Our target is an L,D-TPase catalytic domain-containing protein from an unclassified Dietzia.

Target sequence: MDGKRAWMVDAGRVTYGPVPVTTGKPGYETTRGTHHVLRHVRHDHSRLFDSPMPYSTYFTVGGMAFHQGRLDEPSHGCVHLGRHAAAHFFDHLRVGDEVVAF

Starting binder: MEVIIPPPKPKNISDEEWADLGIILANMERKSLKKAEENPEEAKKIEEEYFNEFLEKAKKLLSPEELEEAKKLVEKGKEFLKEAKESR

Modelled complex:
């Protein structure tokens, strides 16, 4: 667990969060920087890891996304959220919204 | 709408105060990268202004030990921006 949290922010104001997240492990780091939401897939699946990715909100062309996943271990680059947080992100983020990872 | 994902929060600061510090860095990164192709010198000035604002606020909120960690994050942020500009 990497102790990270995520916030949704609109016009400099927090609108949702903090929520706990886990991000990519060493060697599979979630890419730092400013990204933009690209697309949503409600019932996605990772072919590489043969695992479900519910409520996926993609923010890199290389396949990094927010989705529901375990919070007790690092991911392979995606940002894991609890079920309610993942659904909230899925429902409220729009294509073009910014994602800033440190 | 945006999402920010800052590094892990230090113990002695509220979630709200930590989010405020993270927003300063997110704004700096966004504005510096946007400006960098037009005017690299202005992008560097933007970085310096926001890093100073971040450190000024962090000095008031963090212990000396936590402040040293925050300075390391600033240095990593500078390295990230340098690499991002070179990749363009």
């Amino acid at each position: 667990m990497d102790g990270k949290r995520a916030w949704m922010v609109d016009a400099g104001r927090v609108t949702y969060g903090p929520v706990p997240v886990t991000t990519g492990k060493p060697g599979y780091e979630t890419t730092r920087g400013t990204h933009h939401v690209l697309r949503h897939v409600r019932h996605d699946h990772s072919r590489l890891f043969d695992s479900p990715m519910p409520y996926s909100t993609y923010f890199t062309v290389g396949g990094m996304a927010f989705h529901q996943g375990r919070l007790d271990e690092p991911s392979h680059g995606c940002v894991h959220l609890g079920r309610h947080a993942a659904a909230h992100f899925f429902d409220h983020l729009r294509v073009g919204d910014e994602v800033v990872a440190f | 709408m945006e999402v920010i994902i800052p590094p892990p929060k230090p113990k002695n600061i509220s979630d709200e105060e930590w989010a405020d510090l993270g927003i300063i860095l997110a704004n700096m990164e966004r504005k510096s990268l946007k400006k960098a192709e037009e005017n690299p010198e202005e992008a560097k000035k933007i970085e310096e202004e926001y890093f100073n604002e971040f450190l000024e606020k962090a000095k008031k909120l963090l212990s000396p030990e936590e402040l040293e960690e925050a300075k390391k994050l600033v240095e990593k942020g500078k390295e990230f921006l340098k690499e991002a500009k070179e990749s363009r």

Every structure and every effect on binding here comes from computation, not experiment.

## Design 1

The substitutions V3->N and G22->W together likely disfavor complex formation, by our prediction. The binder's V3 is a strand residue lying against the target's F66, F89 and L93, while G22, in the first helix, just grazes the target's F102. The variant finds no reliable pose. A polar amide may suit that greasy patch poorly, or tryptophan may be too bulky; we can't separate the two.

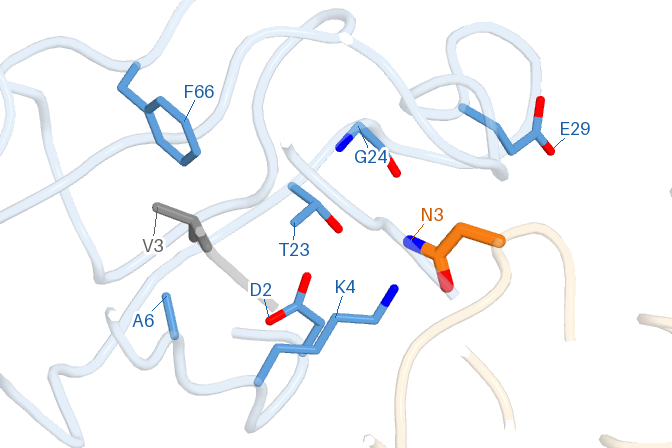
V3->N laid onto the starting pose, with the old side chain gray, the new one orange and target residues, including K4, A6 and F66, blue. Throughout, dashed lines are the polar contacts of just the one model drawn; a bond that most other predictions lack is treated as absent in the text.

## Design 2

The V3->I variant is a keeper, predicted to bind better. Isoleucine retains valine's contacts, including backbone hydrogen bonds to the target's E98 and V100, and also reaches its M8 and V99. The extra carbon probably fills the hydrophobic patch more completely. Elsewhere, the binder's E29 gains a salt bridge to the target's R32. This becomes the parent, the best design so far, on which we build.

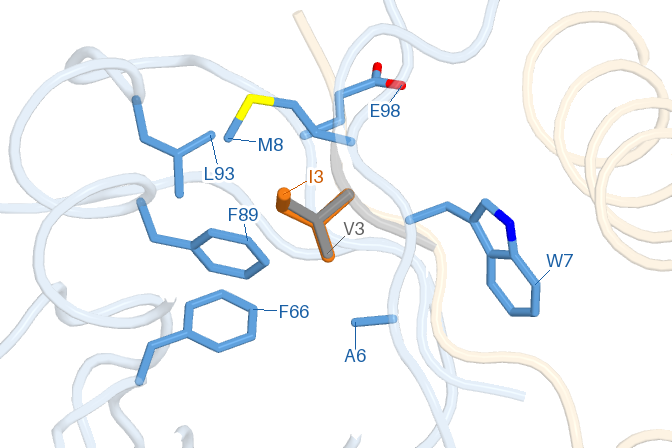
V3->I with the target's M8, F66, F89 and L93.

## Design 3

With E2->N, the predicted association seems to deteriorate sharply. The binder's E2, in the N-terminal loop, makes a backbone hydrogen bond to the target's V9 and sits near its E98. Removing a like charge sounds helpful, yet no dependable pose emerges, and the contacts don't tell us why.

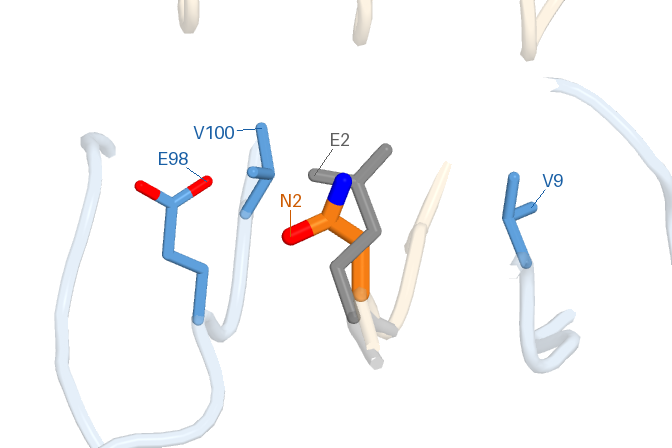
E2->N with the target's V9, E98 and V100.

## Design 4

So here's the deal with M1->Q plus A19->I: the variant is predicted to bind better. Glutamine stays against the target's M8 and D10 and adds hydrogen bonds involving H92 and D97. In the first helix, alanine touched only the target's W7, whereas isoleucine also reaches V14. Either change could be responsible, and we carry both forward.

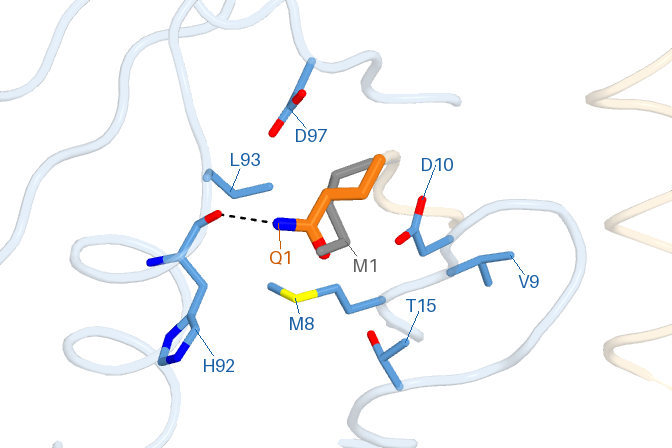
M1->Q with the target's M8, D10, H92 and D97.

## Design 5

Combining I3->E and I19->L likely disfavors the modelled complex, and strongly. No convincing pose remains. I suspect the cost of putting a charge where the binder's I3 met the target's F66, F89 and L93, although leucine may also fit differently against its W7 and V14.

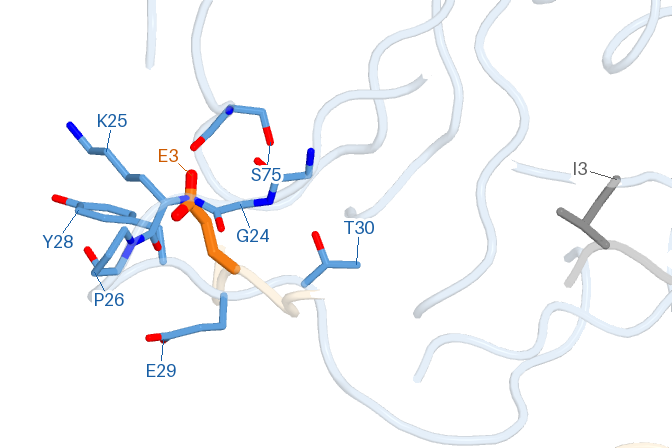
I3->E laid onto the parent's pose, with target residues including K25, Y28 and E29.

## Design 6

The I5->Q variant is one to drop, with far worse predicted binding. The binder's I5 rests on the target's F66 and V79, while its backbone pairs with V100 and F102. Glutamine gives no settled pose, suggesting that this strand position needs a nonpolar side chain.

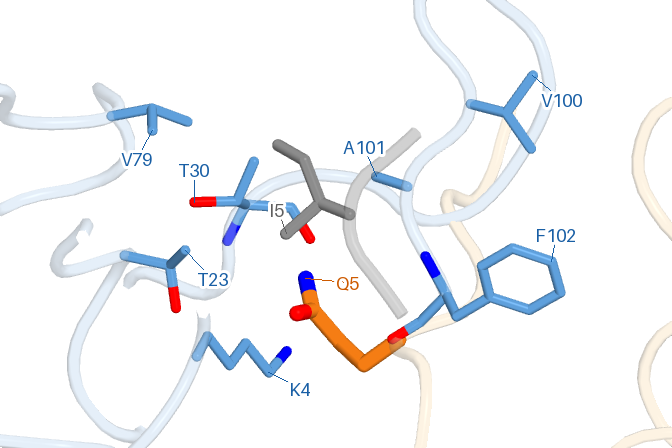
I5->Q laid onto the parent's pose, with target residues including V79, V100 and F102.

## Design 7

With I19->A and I23->V, the computed association seems to deteriorate badly. These helix residues cover the target's W7, V14, V9 and G12, and shrinking both leaves no trustworthy pose. Lost hydrophobic contact is plausible, but earlier parents managed with A19, so that alone is an unlikely explanation.

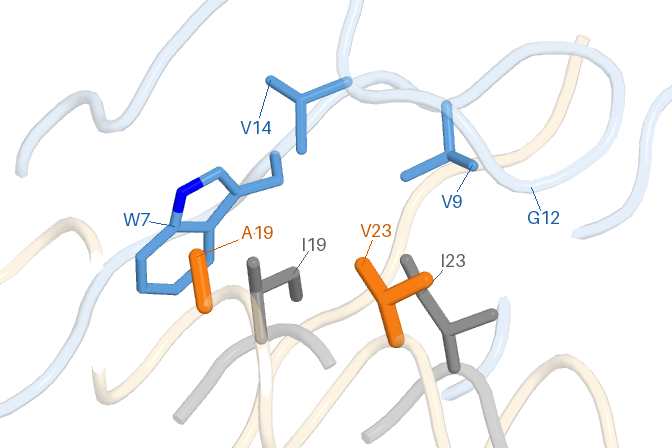
I19->A and I23->V with the target's W7, V9, G12 and V14.

## Design 8

Here's the deal with E2->N plus G22->M: we predict better binding. Asparagine removes the like charge beside the target's E98 and hydrogen-bonds to that residue's backbone. Methionine lies against the target's F102, which glycine hardly reached. Remember that E2->N alone fared badly on an earlier parent, so either its new partner or the changed background matters. Both substitutions join the parent.

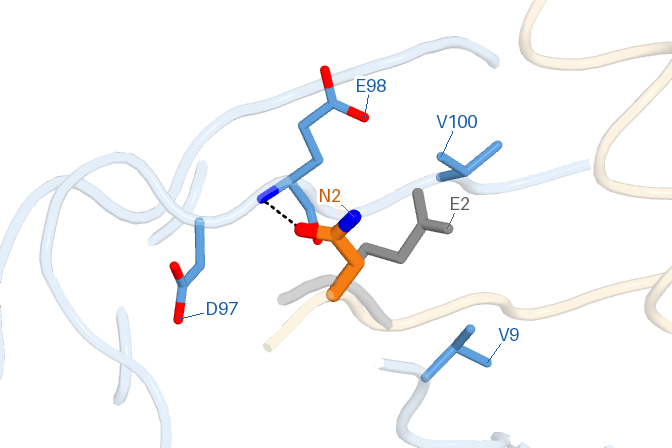
E2->N with the target's V9, D97, E98 and V100.

## Design 9

Together, I4->F and R30->A likely leave complex formation about the same in the model. On the binder's strand, phenylalanine keeps the backbone bond to the target's W7 and trades contact with F102 for V100. Alanine gives up a salt bridge to the target's E98, and the binder's D15 loses one to R5. Gains may be offsetting losses, and the parent stays.

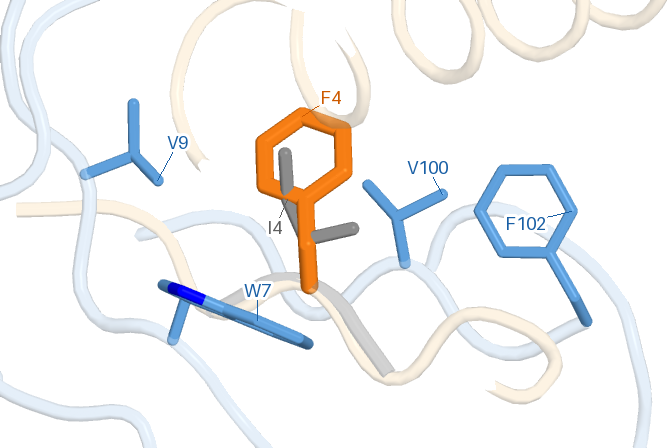
I4->F with the target's W7, V9, V100 and F102.

## Design 10

The P7->L variant gets dropped, as it is predicted to bind worse. Either residue in this binder loop touches the target's F102, but with leucine the first helix loses contacts with the target's R5 and G12. Proline's rigidity may help position that helix.

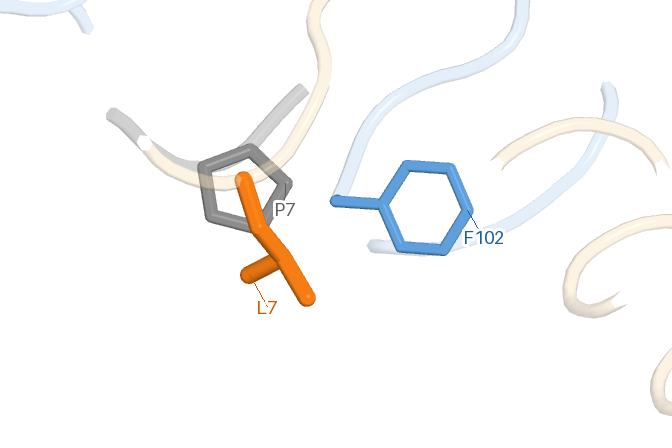
P7->L with the target's F102.

## Design 11

With Q1->M and F80->E, the predicted association seems to weaken. Methionine gives up glutamine's hydrogen bond to the target's T15. In the third helix, glutamate swaps phenylalanine's contact with the target's R32 and G33 for a salt bridge to R32. Apparently the new charge pair doesn't cover the combined losses.

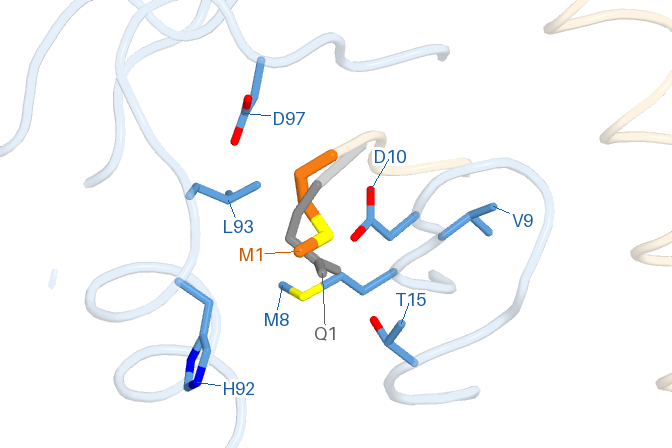
Q1->M with the target's M8, D10, T15 and D97.

## Design 12

So here's the deal with N2->H: expected binding is about the same. Histidine keeps the backbone bond to the target's V9 and still touches E98, though the hydrogen bond to E98 goes. That bond therefore looks dispensable. We keep the parent.

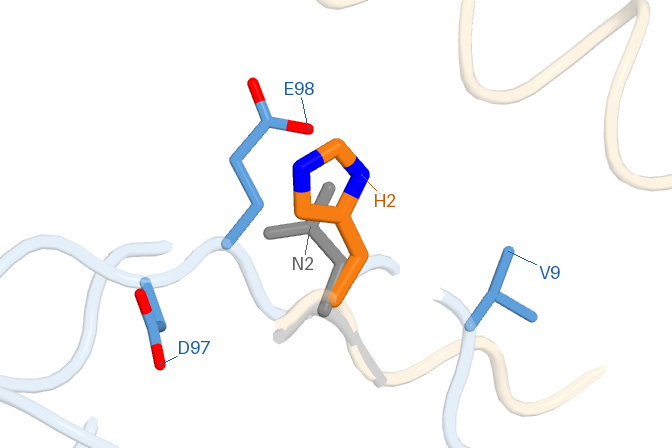
N2->H with the target's V9, D97 and E98.

## Design 13

D15->V likely disfavors complex formation, by a large computed margin. Early in the first helix, aspartate forms a salt bridge with the target's R5; valine keeps only the contact with W7. The missing charge probably matters, though design 9 lost this bridge without a net cost, so valine's poor fit to helices may contribute.

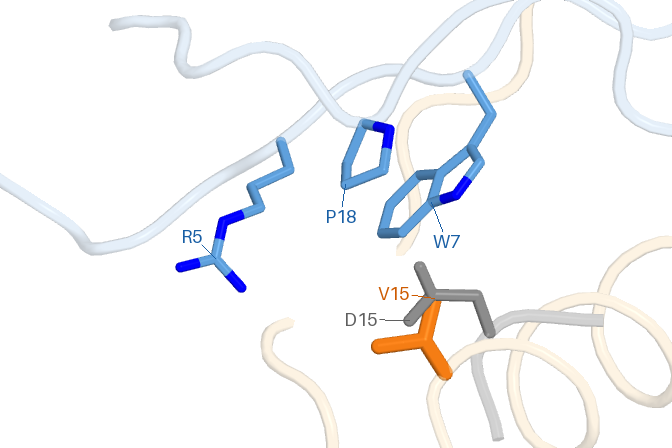
D15->V with the target's R5, W7 and P18.

## Design 14

The variant with I5->L and D15->A is another to drop, with worse predicted binding. Leucine retains the target's F66 and V79 and adds A6 and A101, while alanine cannot form the bridge to R5. That echoes design 13, but we can't judge leucine on its own.

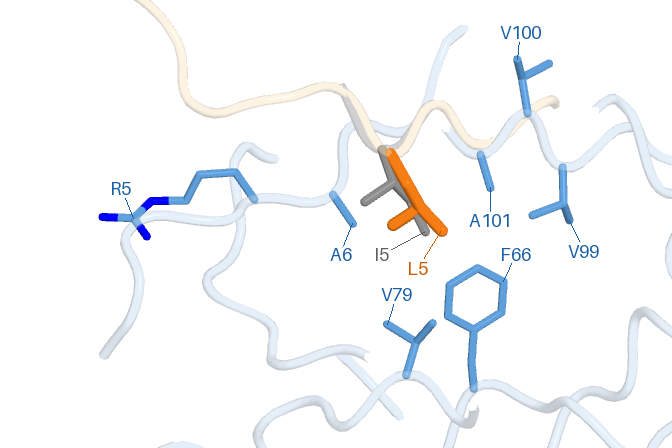
I5->L with the target's A6, F66, V79 and A101.

## Design 15

With P6->M, the modelled association seems to deteriorate. Methionine still touches the target's W7 and gains a backbone hydrogen bond to R5. However, the binder's D15 loses its bridge to R5, and I19 slips off the target's V14. As at position 7, proline may be holding the loop in a useful shape.

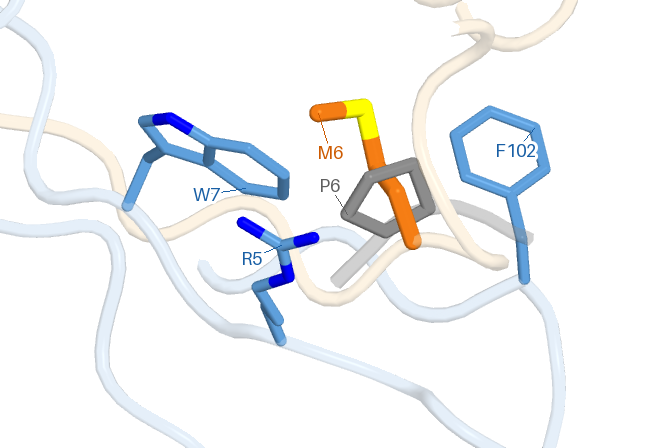
P6->M with the target's R5, W7 and F102.

## Design 16

Here's the story with Q1->K plus A26->F: predicted binding is far worse. Lysine gains a salt bridge to the target's D10 but loses the hydrogen bond to T15. Phenylalanine meets the target's V100, as alanine did, and the binder's N2 comes away from E98. The ring may crowd the space beneath the first helix, though these contacts hardly explain so large a fall.

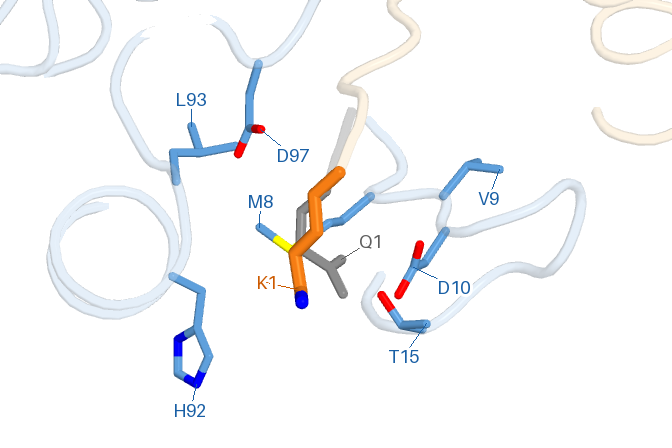
Q1->K with the target's M8, D10, T15 and H92.

## Design 17

E16->D likely leaves the predicted complex unaffected. This helix glutamate has no persistent contact with the target, and aspartate only brushes the target's V14. A conservative swap at the fringe changes little, and the parent stands.

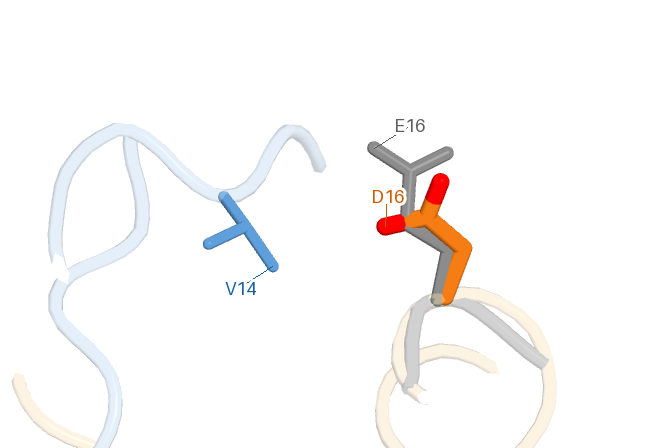
E16->D with the target's V14.

## Design 18

The N2->P variant is a keeper, expected to bind better. Proline preserves the backbone bond to the target's V9 and the contact with E98, and the binder's Q1 regains contact with the target's D10. The hydrogen bond to E98 again proves dispensable in the model. Proline may stiffen the N-terminus in its bound shape, and this is our new parent.

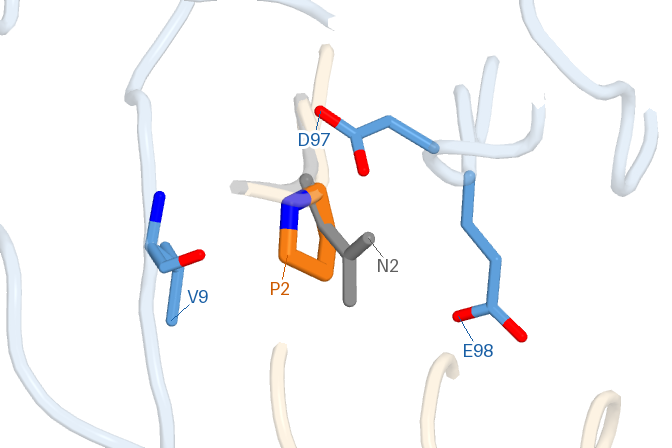
N2->P with the target's V9, D97 and E98.

## Design 19

With I4->F and D15->E, the computed association seems to deteriorate greatly. Phenylalanine adds contact with the target's V100. Glutamate keeps the negative charge, yet touches the target's W7 and P18 without bridging to R5. The binder's I19 and I23 also lose the target's V14 and V9, respectively. Since I4->F was tolerated in design 9, I lean toward the longer acid as the cause, but neither substitution is tested alone.

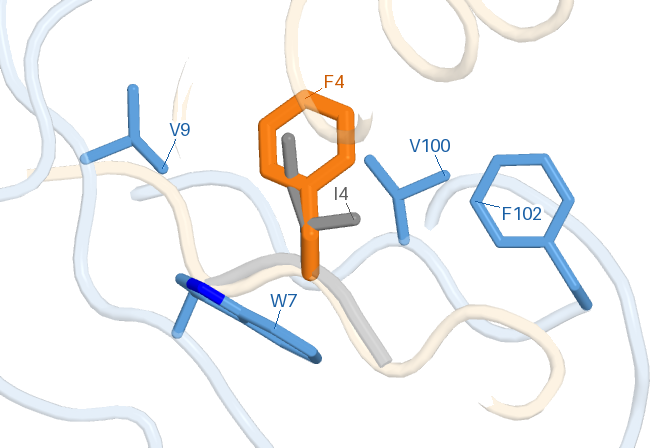
I4->F with the target's W7, V9, V100 and F102.

## What this target wants

The best overall is design 18, predicted to bind far better than the start. It carries M1->Q, E2->P, V3->I, A19->I and G22->M.

Final binder: QPIIIPPPKPKNISDEEWIDLMIILANMERKSLKKAEENPEEAKKIEEEYFNEFLEKAKKLLSPEELEEAKKLVEKGKEFLKEAKESR

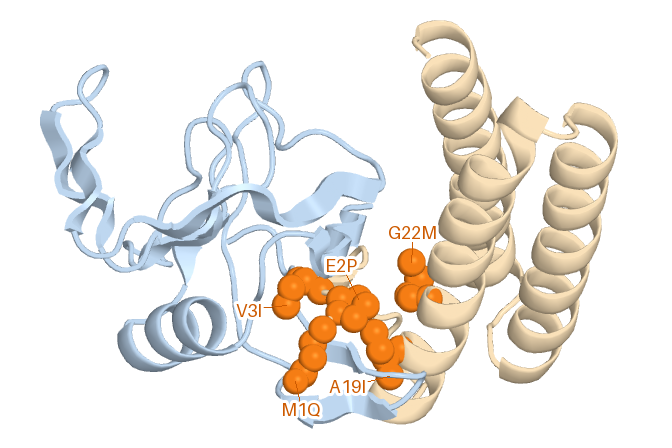
The final complex, with the target pale blue, the binder pale orange and side chains that differ from the start as orange spheres.

The predictions favor a short binder strand that pairs its backbone with the target's W7, E98, V100 and F102. Its I3 and I5 bring branched, nonpolar side chains to the patch formed by the target's F66, V79, F89 and L93. Around that strand, they favor a binder with proline at 2, 6 and 7, and glutamine at 1.

Along the binder's first helix, the favored arrangement has hydrophobic I19, M22 and I23 over the target's W7, V14, F102 and V9, with a small A26 against V100. At the edges, the binder's D15 pairs with the target's R5, while its E29 and F80 meet the target's R32. Several of these preferences rest on paired substitutions and remain tentative.

The predictions argue against polar or charged residues at binder positions 3 and 5, replacing the prolines at 6 and 7, shrinking 19 and 23 together, or giving up aspartate at 15. Be wary, too, of large aromatics at 22 or 26, and of accepting a new salt bridge at the expense of contacts you already have.